The target is a YlbF family regulator from Lachnospiraceae.

Target sequence: MDEITERVYALTEAMKENRDYQRYLFLEAELQKNRELKKQVDEFRLRNYYLQESDVDLYEAVDEVDREFQELQKIPVVNAYLDAELSVCKMIQRVLETISQEVQIAEPEI

Starting minibinder sequence: MSLAKLLRRIEKFGGKKAAKLLIELIDKLVEAKDPEERAKYAEKLLKAGRVFYRGISEEDLVEAIREKEEQ

Computed backbone of the complex, before any changes:
């Protein structure tokens, strides 16, 4: 394993120790204890994924998708889980963005 | 978060179709001069952001829009 790979694993260990990630793991486990709720959240995510792959106009679809999302969030454990997921996604994007900004290849965009 | 940084994140990390919608809504919101039209696009943008793009909070969106030159 080369040095860059070793340092990447050190970075991911720090990310795993992050409070938001630990909260996400806890809430994901709590959600899985209720198979029906887990199924509802997963089905919402899958419908969203297929919707984005379809010919459906997202501008026209967003109000109904948001209504479904708001109904799911009325369930406290689901609301907390989705909030934790957002925090982890933000952390991952921050890390990836930092890497992209600090290590660049010149782009021939003329 | 600035609007420019928000747009770069949407383009880089968003799905192609979702990113296109979010960018179009931001453009329409910035160009709108009628308060009711602005409110319509802002509401749609917040909805689309929270359901189609995970990684931007409503607070991030509001802050970015406010920092755009609307004074």
């Amino acid at each position: 394993m080369d040095e860059i790979t070793e340092r990447v694993y050190a970075l991911t260990e720090a990310m795993k120790e992050n409070r938001d990630y630990q909260r996400y793991l806890f809430l994901e486990a709590e959600l899985q204890k209720n198979r029906e709720l887990k199924k509802q959240v997963d089905e919402f995510r899958l419908r969203n994924y297929y919707l984005q792959e379809s010919d459906v106009d997202l501008y026209e679809a967003v109000d109904e998708v948001d209504r479904e999302f708001q109904e799911l969030q009325k369930i406290p454990v689901v609301n907390a889980y989705l909030d934790a997921e957002l925090s982890v996604c933000k952390m991952i994007q921050r890390v990836l963005e930092t890497i992209s900004q600090e290590v660049q290849i010149a782009e021939p965009e003329i | 978060m600035s609007l420019a940084k928000l747009l770069r994140r949407i383009e880089k990390f968003g799905g192609k179709k979702a990113a296109k919608l979010l960018i179009e809504l931001i453009d329409k919101l910035v160009e709108a001069k009628d308060p009711e039209e602005r409110a319509k696009y802002a509401e749609k943008l917040l909805k689309a952001g929270r359901v189609f793009y995970r990684g931007i909070s409503e607070e991030d969106l509001v802050e970015a829009i406010r920092e755009k030159e609307e004074q």

All structures and binding effects here are computed predictions, and experiments might show otherwise.

Problem: With the starting design as the reference, what do K12R in binder helix 1 and K17R and L25I in helix 2 do?

Solution: Predicted binding is greatly reduced. Arg12 trades a hydrogen bond to target Ser100 for packing against Cys89. Arg17 extends lysine's hydrogen bonding to the target backbone, and Ile25 still meets target Tyr59. Elsewhere, binder Arg9, Phe52 and Arg54 lose contacts. No single replacement can be blamed.

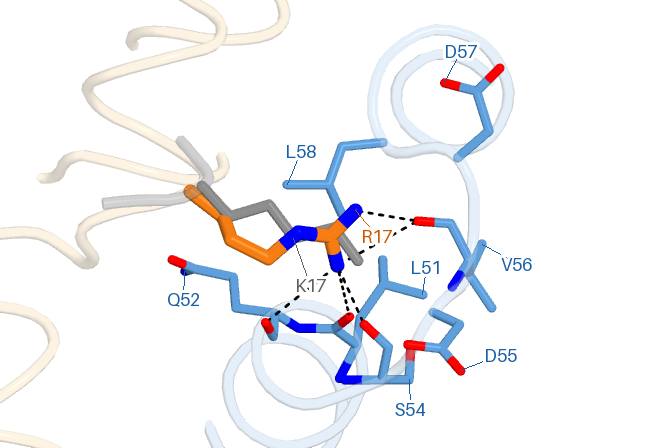
K17R is shown near target Leu51 to Leu58, with the old side chain gray, the new one orange and target residues blue. The close-ups each come from a single predicted structure, whose polar contacts are dashed; only those that persist from model to model count as bonds in the text.

Problem: How does a mutant with R8K in helix 1 and A18Y in helix 2 compare?

Solution: It is inferior by the score. Lys8 only grazes target Glu107, and Tyr18, despite its bulk, brushes target Gln52 and Leu58 as lightly as alanine does. Meanwhile, binder Phe52 loses its packing against target Gln52.

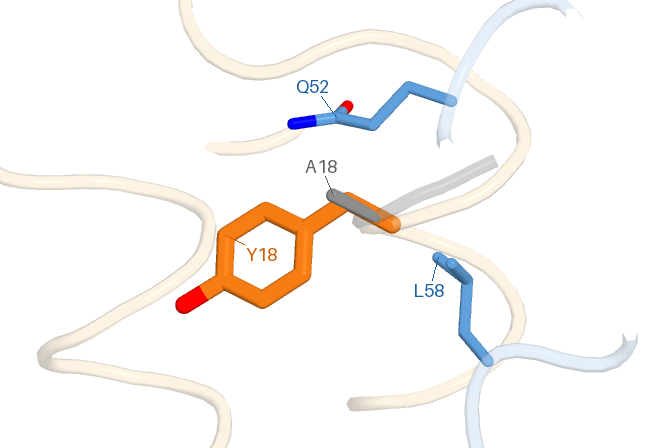
A18Y is shown with target Gln52 and Leu58.

Problem: What happens with K17R and L25I alone?

Solution: The pair is predicted to weaken binding. Arg17 again bonds to the target backbone and Ile25 stays against target Tyr59, but binder Phe52 leaves target Leu58. The setback is smaller than in the first mutant, suggesting that K12R is costly in that particular combination.

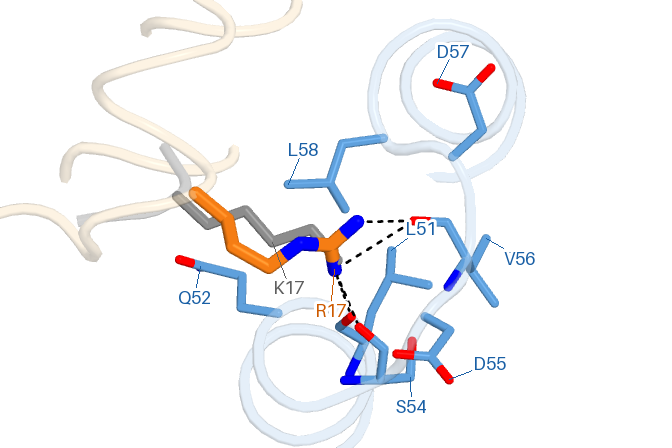
K17R is shown beside target residues Leu51 through Leu58.

Problem: What follows from R8K and G14Y, both in helix 1?

Solution: Predicted binding is improved, and this mutant becomes the reference. Glycine has no stable contact, whereas Tyr14 hydrogen-bonds to target Gln93. The salt bridge to target Glu97 passes from binder Arg9 to Lys12. Since Lys8 stays off the interface, tyrosine is the likelier contributor, though it is not tested alone.

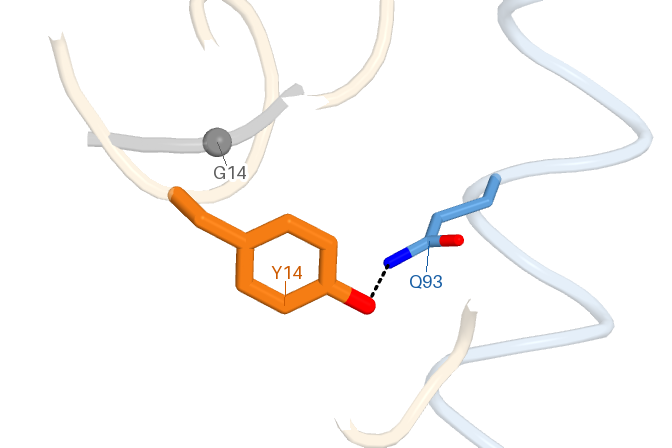
G14Y is shown with target Gln93.

Problem: How do K44H, K47E and A48L in helix 3 affect the design?

Solution: They are expected to reduce affinity sharply, and the mutant cannot be placed reliably on the target. In the reference, binder Lys44 and Lys47 both form salt bridges with target Asp63. A mostly neutral histidine and a negative glutamate plausibly undo that attraction, while Leu48 may crowd target Val62.

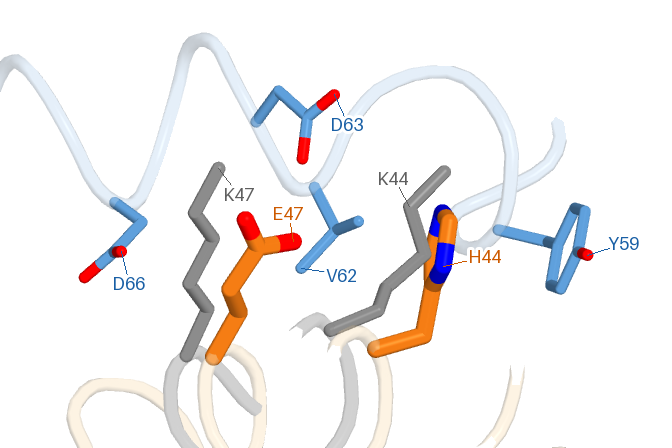
K47E and K44H are shown with target Tyr59, Val62, Asp63 and Asp66.

Problem: What about L21F in helix 2, Y41S in helix 3 and R54T in the following loop?

Solution: Predicted binding is reduced. Phe21 keeps leucine's contacts with target Leu58 and Tyr59, but the small Ser41 no longer reaches Tyr59. Thr54 gives up a salt bridge to target Glu85, a bond to the Leu82 backbone and firm packing against Phe69 and Leu86. Losses at either position could matter.

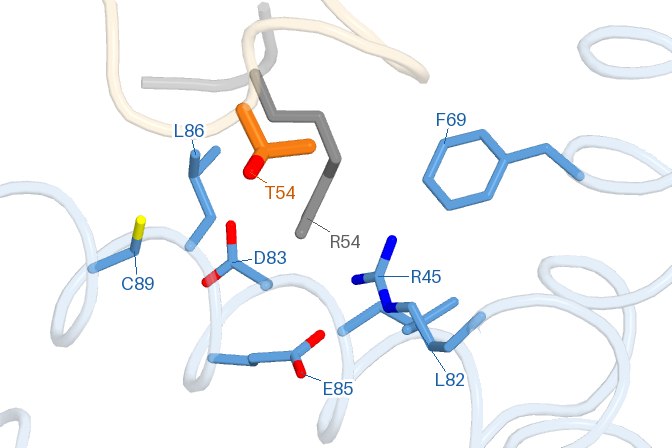
R54T is shown with target residues including Arg45, Leu82, Glu85 and Leu86.

Problem: How does the design respond to F13N in helix 1 and V51M in helix 3?

Solution: By the score, this mutant is far inferior. The Phe13 ring rests against target Gln93, Leu96 and Glu97, whereas the small, polar Asn13 holds no lasting contact. Met51 retains valine's partners and adds target Val62. Losing the ring seems the likelier cause, though methionine may contribute.

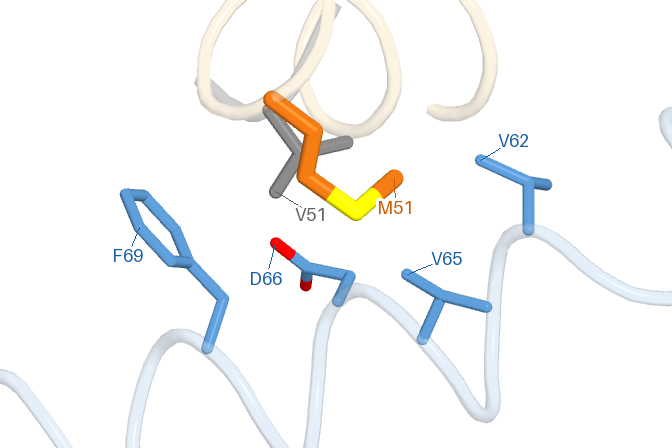
V51M is shown with target Val62, Val65, Asp66 and Phe69.

Problem: What is the effect of combining L21F, K44R and R54L?

Solution: These replacements are predicted to weaken binding severely. The modelled complex is too uncertain to reveal new contacts. Leu54 cannot keep arginine's salt bridge to target Glu85, and Arg44, although still positive, may fit less well among target Tyr59, Val62 and Asp63.

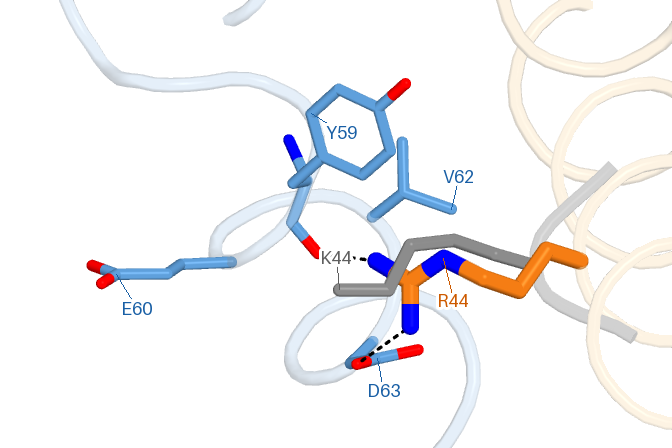
K44R is shown with target Tyr59, Glu60, Val62 and Asp63.

Problem: What do R9I in helix 1 and V51D in helix 3 bring?

Solution: Predicted binding is greatly reduced, with no dependable bound arrangement. Binder Val51 normally lies against target Val65, Asp66 and Phe69, so aspartate would probably put a negative charge beside greasy side chains and another acid. Ile9 also cannot reproduce arginine's hydrogen bond to target Gln93.

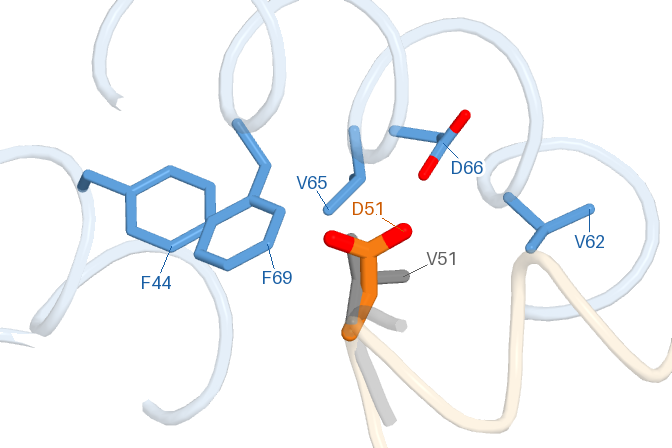
V51D is shown with target Phe44, Val62, Val65, Asp66 and Phe69.

Problem: How do R9K and K12R in helix 1 fare?

Solution: They are expected to enhance affinity, and both enter the reference. Lys9 exchanges a hydrogen bond to target Gln93 for packing and a salt bridge with Glu97. Arg12 gives up its position's bridge to target Glu97, keeps the bond to Ser100 and adds packing against Leu96. The same charges appear better arranged along this target helix.

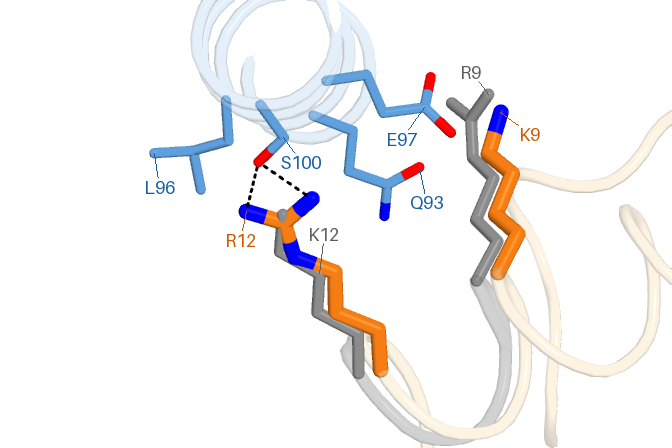
K12R and R9K are shown with target Gln93, Leu96, Glu97 and Ser100.

Problem: What results from F13G together with K47R?

Solution: A large loss of affinity is predicted. Arg47 preserves the salt bridge to target Asp63, but Gly13 only skims target Gln93. Nearby, binder Lys9 loses target Glu97 and binder Arg12 loses target Leu96. As with F13N, removing the ring probably loosens helix 1 from the target.

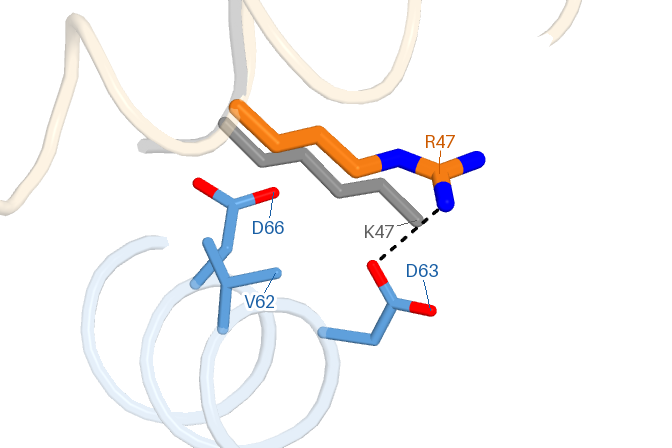
K47R is shown with target Val62, Asp63 and Asp66.

Problem: How does a mutant with K17R and V30A in helix 2 and R54P in the loop compare?

Solution: It is superior by the score and becomes the reference. Arg17 adds target Gln52 to lysine's backbone partners Leu51, Ser54 and Val56, as suits a side chain rich in hydrogen-bond donors. Pro54 loses the bridge to target Glu85 but nestles against the hydrophobic Phe44 and Leu82, so that bridge appears dispensable. Ala30 has no stable target contact. In helix 1, binder Leu6, Ile10 and Phe13 now meet target Lys90, Gln93 and Cys89, respectively. K17R also occurs in inferior mutants, so credit belongs to the combination.

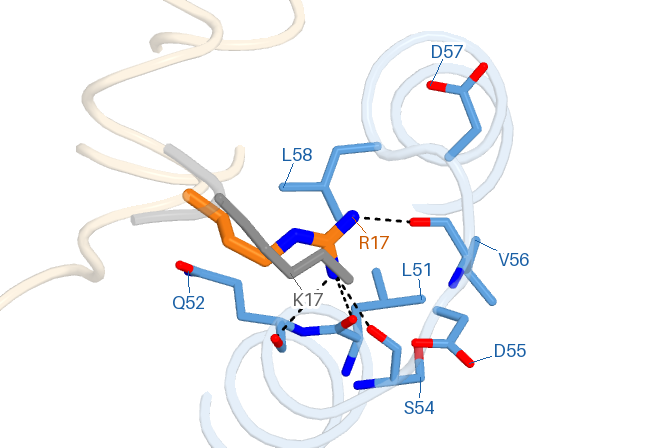
K17R is shown along the target segment from Leu51 to Leu58.

Problem: What happens with K5E in helix 1 plus A18Y and L25I?

Solution: Predicted binding is much reduced. Tyr18 bonds to the backbone of target Asn48 and presses against Gln52 and Leu58, but alanine's backbone bond to Gln52 disappears, as does the newly gained helix 1 packing. Ile25 keeps target Tyr59, and position 5 has no stable contact before or after. A local gain may come at the expense of the wider fit.

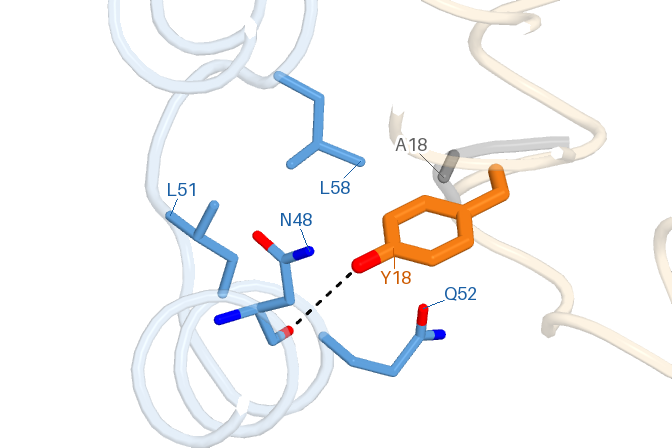
A18Y is shown with target Asn48, Leu51, Gln52 and Leu58.

Problem: What do L29V in helix 2 and G49K in helix 3 do?

Solution: They are predicted to weaken binding greatly. Neither position engages the target before or after, yet binder Leu6, Ile10 and Phe13 lose their recently gained partners. Direct contacts do not explain this; altered packing within the binder might.

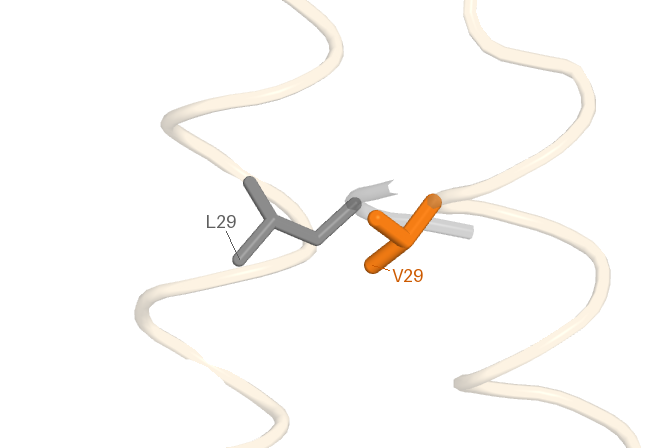
L29V is shown, with no target residue close enough to draw.

Problem: How about L22A in helix 2 and D34T in the loop after it?

Solution: The score places this mutant below the reference. Both sites lack stable target contacts, and the same helix 1 packing is lost. Any effect is presumably indirect, perhaps through trimming a leucine that supports the fold.

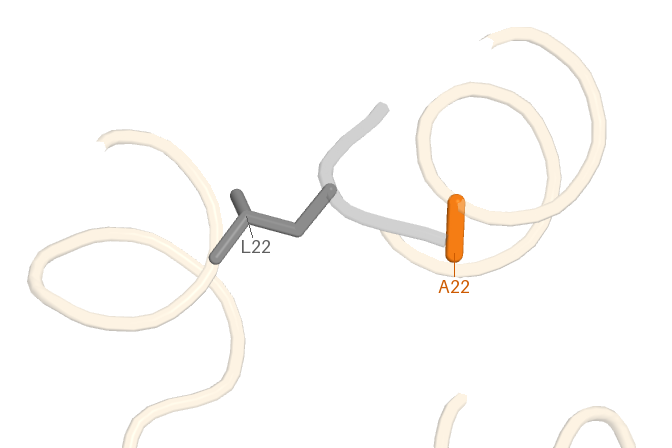
L22A is shown, with no target residue within drawing range.

Problem: What follows when A18Y is paired with G49K?

Solution: The pair is expected to reduce affinity. Tyr18 again reaches target Asn48, Gln52 and Leu58, Lys49 finds no partner, and helix 1 again loses its packing against target Lys90 and Cys89. Every mutant containing Tyr18 is inferior by the score, although none isolates it.

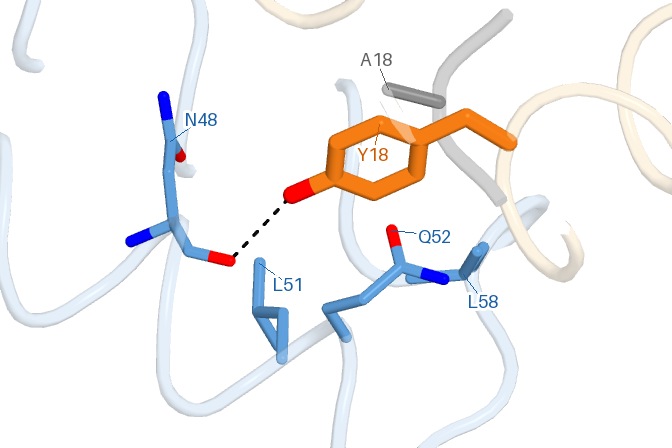
A18Y is shown beside target Asn48, Leu51, Gln52 and Leu58.

Problem: What is the effect of L25I with P35E in helix 3 and R66E in helix 4?

Solution: Predicted binding is essentially unchanged, and the reference stays. Ile25 meets target Tyr59 as leucine does, and the other two sites remain off the interface. This suggests that L25I is tolerated here.

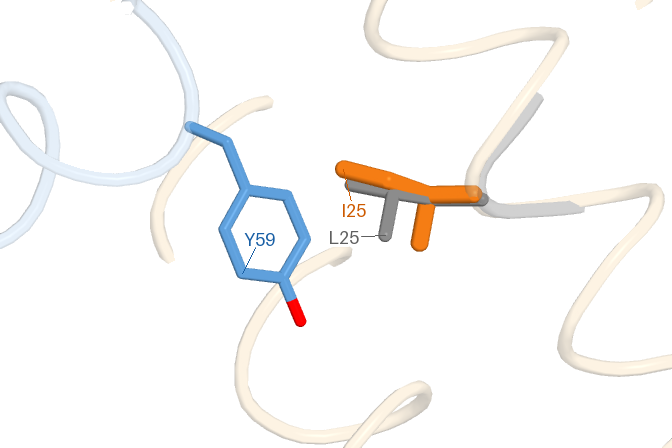
L25I is shown with target Tyr59.

The best design carries R8K, R9K, K12R, G14Y, K17R, V30A and R54P. Its predicted binding is greatly improved over the start, and its interface is modelled with confidence.

Final sequence: MSLAKLLKKIERFYGKRAAKLLIELIDKLAEAKDPEERAKYAEKLLKAGRVFYPGISEEDLVEAIREKEEQ

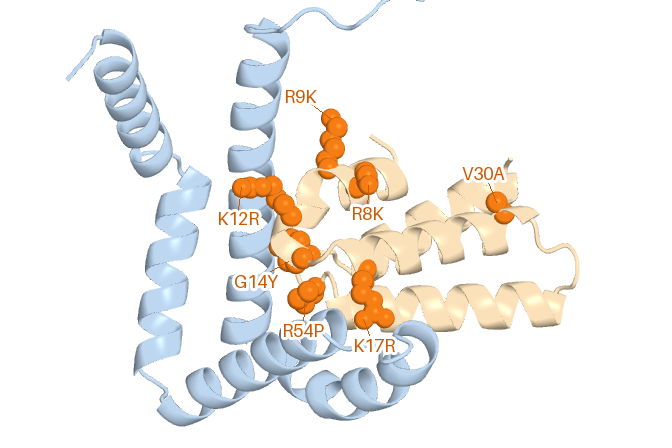
The whole final complex is shown with the target pale blue, the binder pale orange and side chains that differ from the start as orange spheres.

The predictions favor positive side chains facing the target's acids: binder Lys44 and Lys47 at target Asp63, Arg50 at Asp66, and Lys9 at Glu97. They also favor hydrophobic cover, with binder Leu21 and Leu25 on target Tyr59, and binder Val51 and Phe52 around target Val62. On helix 1, aromatic rings suit the surface around target Cys89, where binder Phe13 also reaches target Ile92 and binder Tyr14 ends up against target Leu86. The preferred combination includes a hydrogen-bond donor, binder Arg17, for the target backbone from Leu51 to Val56, and a compact binder Pro54 against target Phe44 and Leu82.

The predictions disfavor mutants that remove the ring at binder position 13, put acids at 47 or 51, or place tyrosine at 18, though each lesson rests on combined replacements. They also advise care at binder positions 22, 29 and 49, which make no stable target contact but may help hold the interface in shape.